A tryptophan sits at the heart of this site, on a strand of a PilZ domain-containing protein from Novosphingobium, with several arginines nearby. All structures and binding outcomes described here are computed, not measured.

Target sequence: MSQDVFRPEMTAHSAPEVGQASGAELRGAPRFTLLVRSAKLIIDGREYLCVLRDASATGCKVRLFHPLPSYTSLALETSSGERFAMELMWNRDDHAGFRFFDMINVQRLLDDKCGLYAKRQIRLKTDAEAIVFANGQQIRAMMRDISQQGACIECPERLMLRQPVRIETVGFPPIYAKVVWRQQPRHGLVFDRGFLMEELAQNIAKMHEAQGSTPPGRFRAAC

Starting minibinder, 65 residues: DLEVNATRLKIDGETVLRVSGYEIDVEAHDITLEPSPDDPDRVLVRLTDKATGDITVIPAPRVRR

A model of the two together, with the target as the first chain:
Amino acid sequence: MSQDVFRPEMTAHSAPEVGQASGAELRGAPRFTLLVRSAKLIIDGREYLCVLRDASATGCKVRLFHPLPSYTSLALETSSGERFAMELMWNRDDHAGFRFFDMINVQRLLDDKCGLYAKRQIRLKTDAEAIVFANGQQIRAMMRDISQQGACIECPERLMLRQPVRIETVGFPPIYAKVVWRQQPRHGLVFDRGFLMEELAQNIAKMHEAQGSTPPGRFRAAC
Amino acid sequence: DLEVNATRLKIDGETVLRVSGYEIDVEAHDITLEPSPDDPDRVLVRLTDKATGDITVIPAPRVRR
Repeated sequence: MSQDVFRPEMTAHSAPEVGQASGAELRGAPRFTLLVRSAKLIIDGREYLCVLRDASATGCKVRLFHPLPSYTSLALETSSGERFAMELMWNRDDHAGFRFFDMINVQRLLDDKCGLYAKRQIRLKTDAEAIVFANGQQIRAMMRDISQQGACIECPERLMLRQPVRIETVGFPPIYAKVVWRQQPRHGLVFDRGFLMEELAQNIAKMHEAQGSTPPGRFRAAC
Repeated sequence: DLEVNATRLKIDGETVLRVSGYEIDVEAHDITLEPSPDDPDRVLVRLTDKATGDITVIPAPRVRR
């Protein structure tokens, strides 16, 4: 069961046609099955950020902010945390179309439209080494996850609430933040300046490229 | 009607809320409670950063009377 999910929802006029068809073509706002929604691409166990543009029971269209890495397994994850295994069908410009391996319930893919998570930012698991600069010291840490506005870091040193820090990690410019919660050894950080979605997506892709093309550990076939 | 166990403390002159093993800067967050969709015996403690809108969710045991 293959189905083309990549059809544009827009009805638009770009130029006059031969004859008088323009009067019969009603002007309407573009029709989208989805407006604009952040989503994760899970590529060989690593998390990347994209924008979900369109979806059906058989596939989806996303906007990418970086080249799609080579992959063995690929899935779309929405903010509900459910993953939908899929394969690339086409990649053109900054968009890509995918086919789900199994038919999906589109409503489950869209559930966060109606949920408590409507304002929740996507958090990308990184598990990346970082250096935290605080109190004139350099502290080795692990960045567990990152969003446009914050991150979770782990380090054995106890950082104080409200403490300003600077973070250096591969793929990112220096990040300035402050500690807003802690659960030792974990510390929640809020950035002084958040990332645009495109910036975060590109920096994450650079981080993953610098760490290698596949995650460490056991490889498993998709499906 | 949702309740969780929490302790309000002063640590180093700052007001701190301790819940579920977290220590939270209460001045930085709006704190709300939500039912857990997967577990009726749990409550989600939502931290919304006042300056940025960033959200952190902490699962906690629900207190019942």

The binder's third strand pairs with the target's backbone at Val180 and Arg182, on either side of that tryptophan, Trp181. Each design is compared with the parent sequence, the best one so far.

## Design 1: I11E

Ile11, on the binder's first strand, only grazes the target's Arg182. How would I11E change the interaction?

It is predicted to strengthen it. Glu11 forms a salt bridge with Arg182, hydrogen-bonds to the backbone of the target's Leu161 and rests against Met160. The gain probably comes from a carboxylate that complements both the arginine and the backbone. I11E enters the parent sequence.

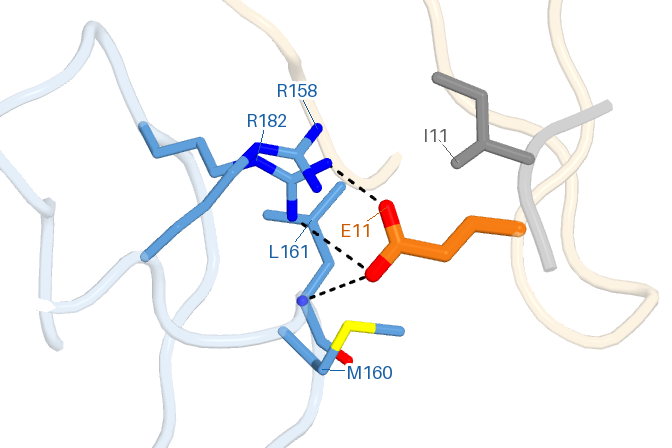
I11E, with the old side chain in gray, the new one in orange and the target's Arg158, Met160, Leu161 and Arg182 in blue. Only one of the repeated predictions is pictured each time, with dashes for its possible hydrogen bonds; the text counts only contacts that most of the models share.

## Design 2: E11I and D25A

The binder's Glu11 holds those new contacts. Its Asp25, on the third strand, touches the target's Leu161, pairs backbones with Val180 and forms a salt bridge with Arg162. Is it correct that E11I with D25A outperforms the parent sequence?

No, it is predicted to underperform. Ile11 only brushes Arg182, and Ala25 keeps the backbone pairing but loses the salt bridge and Leu161. The binder shifts, and its Tyr22 loses a hydrogen bond to the target's Arg186. Lost charge pairing is a plausible cause, though the substitutions cannot be judged separately here.

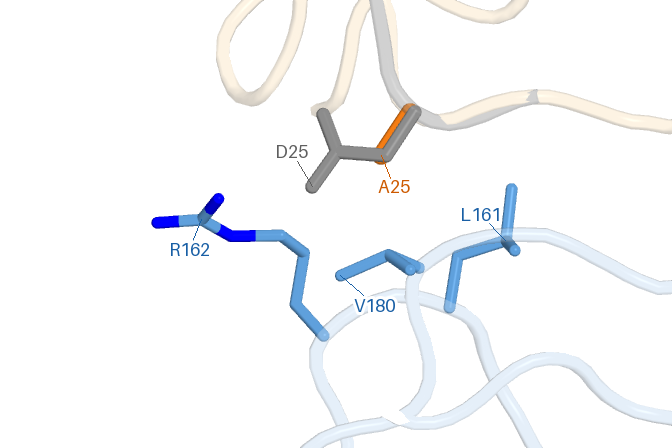
D25A beside the target's Leu161, Arg162 and Val180.

## Design 3: A51R

Ala51, in a binder loop, has no lasting contact with the target. Does A51R leave affinity unchanged?

No, predicted affinity increases. Arg51 hydrogen-bonds to the backbone of the target's Phe191, although the bond from the binder's Tyr22 to Arg186 disappears. The long side chain seems to carry a donor across a gap that alanine cannot span. A51R joins I11E in the parent sequence.

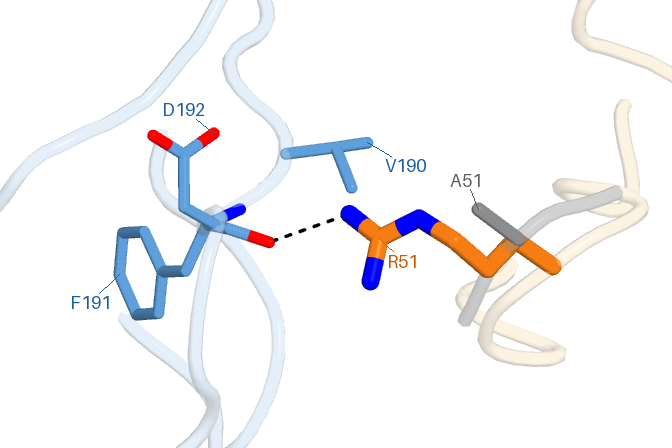
A51R near the target's Val190, Phe191 and Asp192.

## Design 4: Y22I

Tyr22, on the binder's third strand, lies against the target's Trp181 and Gln183 and hydrogen-bonds to the latter. If Y22I were built, would it beat the parent sequence?

Probably not; it is predicted to fall far short. Ile22 touches the same residues without the hydrogen bond. A branched aliphatic group is presumably a poor replacement for a flat ring with a polar tip.

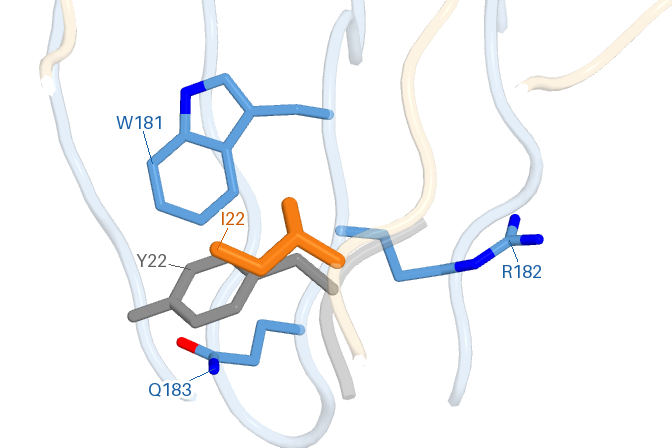
Y22I with the target's Trp181, Arg182 and Gln183.

## Design 5: V16N and Y22E

Val16, on the binder's second strand, touches the target's Leu161, while Tyr22 meets Trp181 and Gln183. How should V16N with Y22E rank against the parent sequence?

Far below it in predicted binding. The binder cannot be placed reliably, so its new contacts are unknown. Both substitutions trade nonpolar surface for polar groups, and either could be responsible.

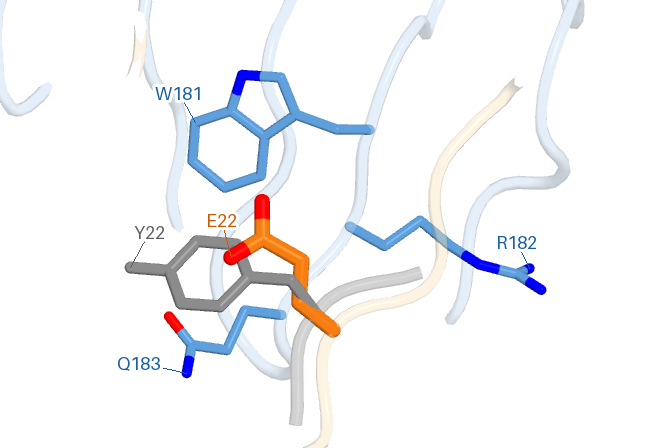
Y22E and the target's Trp181, Arg182 and Gln183.

## Design 6: E11F

The binder's Glu11 rests on the target's Met160 and pairs with Arg182. Is E11F neutral for binding?

No, it is predicted to be highly detrimental. Phe11 finds no stable contact. A ring might seem suited to methionine, but this spot appears to favor a negative charge.

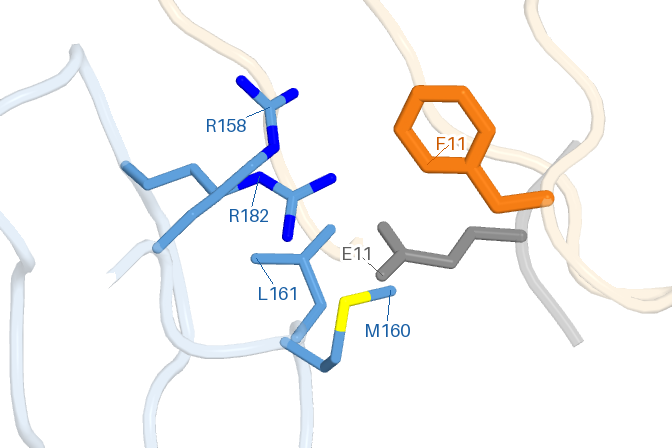
E11F near the target's Arg158, Met160, Leu161 and Arg182.

## Design 7: Y22R

The binder's Tyr22 leans on the target's Trp181 and hydrogen-bonds to Gln183. How would Y22R change the interaction?

It is predicted to weaken it greatly. Arg22 keeps these contacts, but the binder moves. Its Ser20 gains a backbone hydrogen bond with Gln183 and its Asp25 touches Leu161, while its Thr56 lets go of Trp181 and its Asp54 loses a hydrogen bond to Ser147. Bonding to Gln183 is apparently not enough, and the ring may help seat the whole binder.

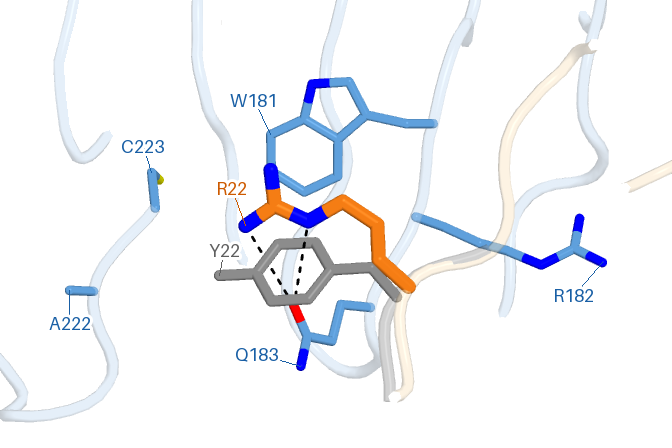
Y22R with the target's Trp181, Arg182, Gln183, Ala222 and Cys223.

## Design 8: R51Y

The binder's Arg51 hydrogen-bonds to the backbone of the target's Phe191. Is it correct to say that R51Y outperforms the parent sequence?

No, its computed binding is weaker. Tyr51, like the original alanine, makes no persistent contact. Tyrosine can donate a hydrogen bond, but probably lacks the flexible reach needed here.

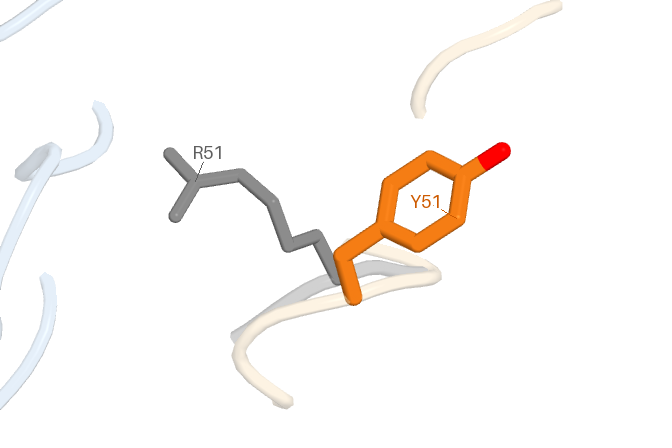
R51Y, with the old binder overlaid on the new pose and no target residue close enough to draw.

## Design 9: Y22H

The binder's Tyr22 offers a ring to the target's Trp181 and a hydrogen bond to Gln183. Does Y22H leave affinity intact?

No, predicted affinity drops, though less steeply than with isoleucine or arginine. His22 touches both residues but loses the hydrogen bond. Its smaller aromatic ring may do part of tyrosine's job.

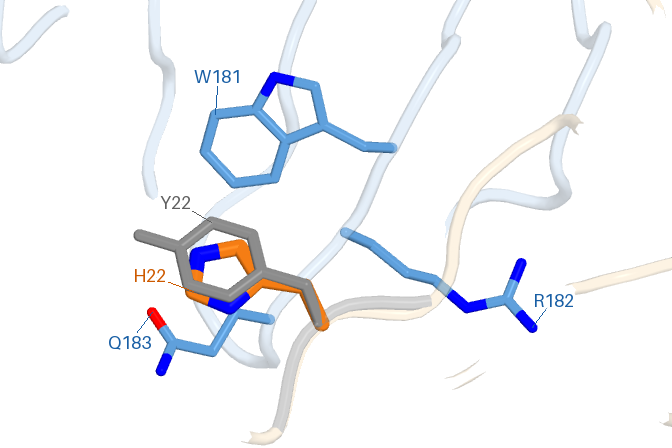
Y22H by the target's Trp181, Arg182 and Gln183, with the old binder overlaid on the new pose.

## Design 10: E14N and D54E

Glu14, on the binder's second strand, lies against the target's Arg162. Asp54, on the sixth, forms a salt bridge with Arg123, hydrogen-bonds to Ser147 and touches Gln149. Would a binder with E14N and D54E beat the parent sequence?

Most likely yes, according to the prediction. Asn14 adds a hydrogen bond to Arg162, and the longer Glu54 keeps aspartate's contacts while also reaching the target's Gln121. Either could explain the gain. Both join I11E and A51R in the parent sequence.

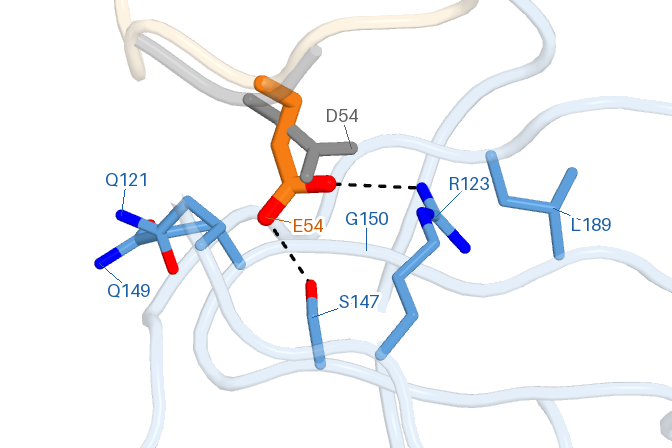
D54E among the target's Gln121, Arg123, Ser147, Gln149, Gly150 and Leu189.

## Design 11: T15S and E54D

Thr15, on the binder's second strand, has no regular target contact, while Glu54 meets the target's Gln121, Arg123, Ser147 and Gln149. Where should T15S with E54D rank?

About level with the parent sequence in predicted binding, so neither is kept. Ser15 also stays clear of the target, Asp54 gives up only Gln121, and the binder's Glu11 settles against Leu161. This hints that E14N supplied the previous gain, although T15S clouds the comparison.

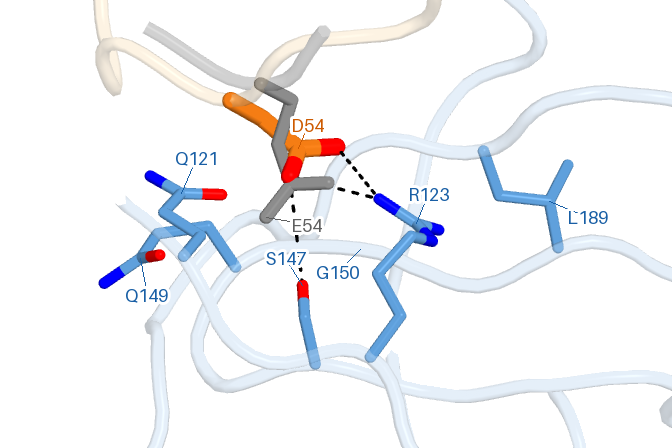
E54D among the target's Gln121, Arg123, Ser147, Gln149, Gly150 and Leu189.

## Design 12: E11W and N14L

The binder's Glu11 engages the target's Met160, Leu161 and Arg182, and Asn14 hydrogen-bonds to Arg162. Is E11W with N14L a neutral change?

No, it is computed to be very harmful. Trp11 makes no lasting contact, Leu14 touches Leu161 and Arg162 without a hydrogen bond, and the binder's Ala28 leaves Val180. Losing Glu11 might suffice, as with E11F, but the share of N14L is unknown.

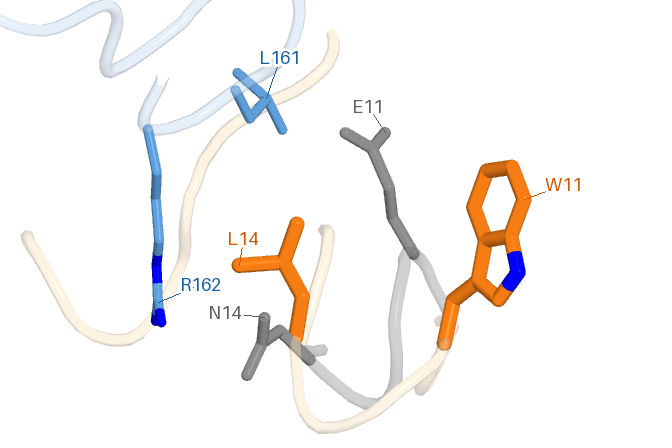
E11W and N14L with the target's Leu161 and Arg162, the old binder overlaid on the new pose.

## Design 13: E11S

The binder's Glu11 spans the target's Met160, the Leu161 backbone and Arg182. How would E11S change the interaction?

It is expected to weaken it sharply. Ser11 holds none of these contacts. Polarity alone seems insufficient, since serine has neither the length nor the charge of glutamate.

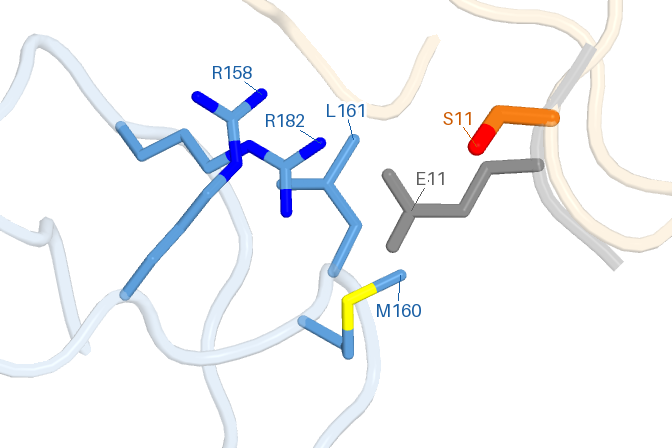
E11S near the target's Arg158, Met160, Leu161 and Arg182.

## Design 14: E11L and N14Y

The binder's Glu11 pairs with the target's Arg182, and its Asn14 hydrogen-bonds to Arg162. Is it correct that E11L with N14Y outperforms the parent sequence?

No, it is predicted to do far worse. Leu11 only skims Arg182, Tyr14 rests on Arg162 without a hydrogen bond, and the binder's Glu23 no longer nestles against Arg182. The lost polar bonds are the likely cause, though neither substitution is isolated.

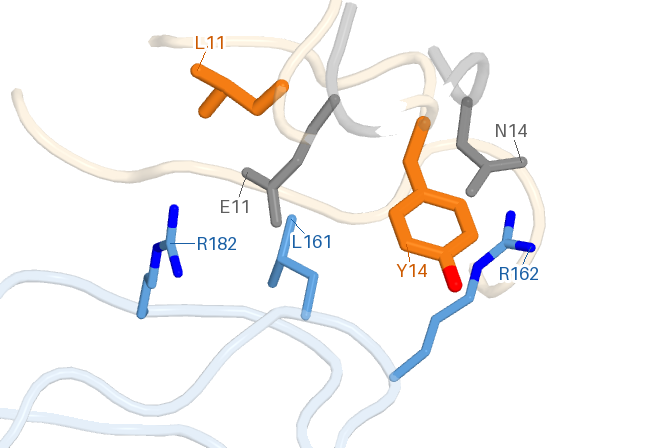
E11L and N14Y with the target's Leu161, Arg162 and Arg182, the old binder overlaid on the new pose.

## Design 15: D25W and E54L

The binder's Asp25 and Glu54 form salt bridges with the target's Arg162 and Arg123, respectively. Does D25W with E54L leave affinity intact?

Yes, predicted affinity is about the same, and the parent sequence stays. The salt bridges vanish, but Trp25 still touches Leu161 and Arg162 and pairs backbones with Val180. Leu54 retains only Gln149, and the binder's Ala28 leaves Val180. New hydrogen bonds to Arg123 from the binder's Thr56 and Ile55 backbone may compensate, or the substitutions may offset each other.

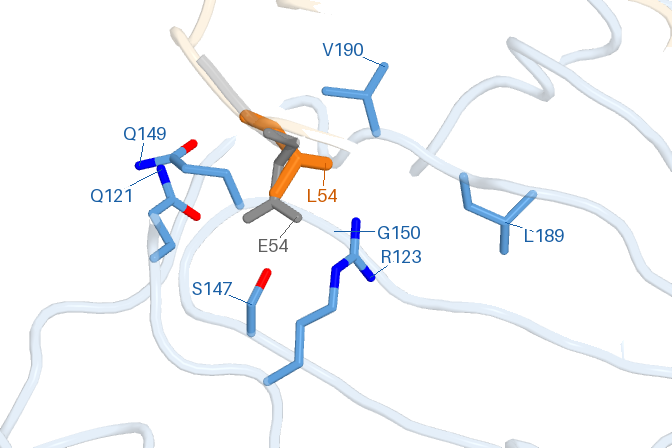
E54L among the target's Gln121, Arg123, Ser147, Gln149, Gly150, Leu189 and Val190.

## Design 16: E11I

The binder's Glu11 still meets the target's Met160, Leu161 and Arg182. If E11I alone were built on this parent sequence, would it bind better?

Probably not; it is predicted to fall far short. Ile11 again scarcely reaches Arg182, suggesting that the later substitutions cannot make up for the missing glutamate.

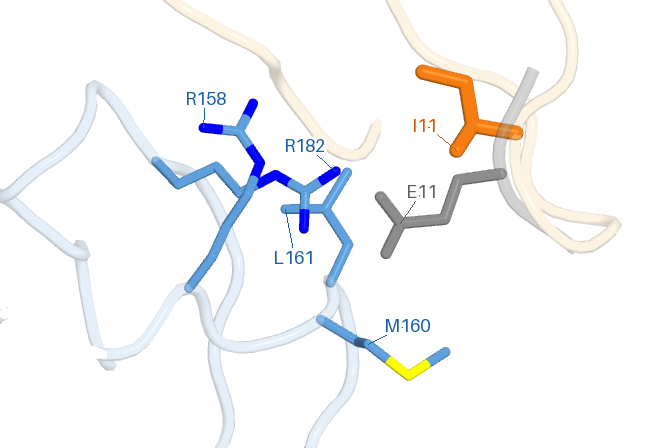
E11I near the target's Arg158, Met160, Leu161 and Arg182.

## What the target favors

The best design overall is Design 10, which carries I11E, E14N, A51R and D54E. It has a confidently modelled interface and is predicted to bind far better than the starting binder.

Final sequence: DLEVNATRLKEDGNTVLRVSGYEIDVEAHDITLEPSPDDPDRVLVRLTDKRTGEITVIPAPRVRR

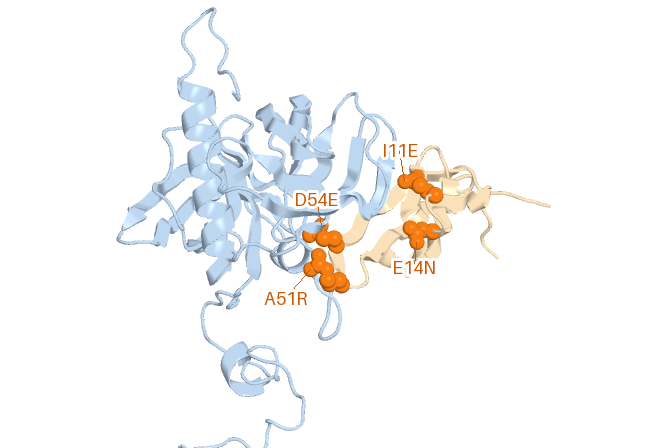
The final complex, with the target in pale blue, the binder in pale orange and side chains that differ from the start as orange spheres.

The predictions most clearly favor glutamate at binder position 11, facing the target's Arg182 and Leu161 backbone, and tyrosine at 22, against Trp181 and Gln183. They also favor arginine at 51, reaching the Phe191 backbone, and more tentatively asparagine at 14, beside Arg162.

The binder's Glu23 and Asp25 provide the strand pairing, and its Thr56 hydrogen-bonds to Trp181, though Glu23 and Thr56 were never varied. Position 54 appears to accept either acid, and the salt bridges at 25 and 54 can be lost when tryptophan and leucine arrive together.

The predictions argue against aliphatic, aromatic or short polar side chains at 11, against alanine or tyrosine at 51, and against every tested replacement for Tyr22.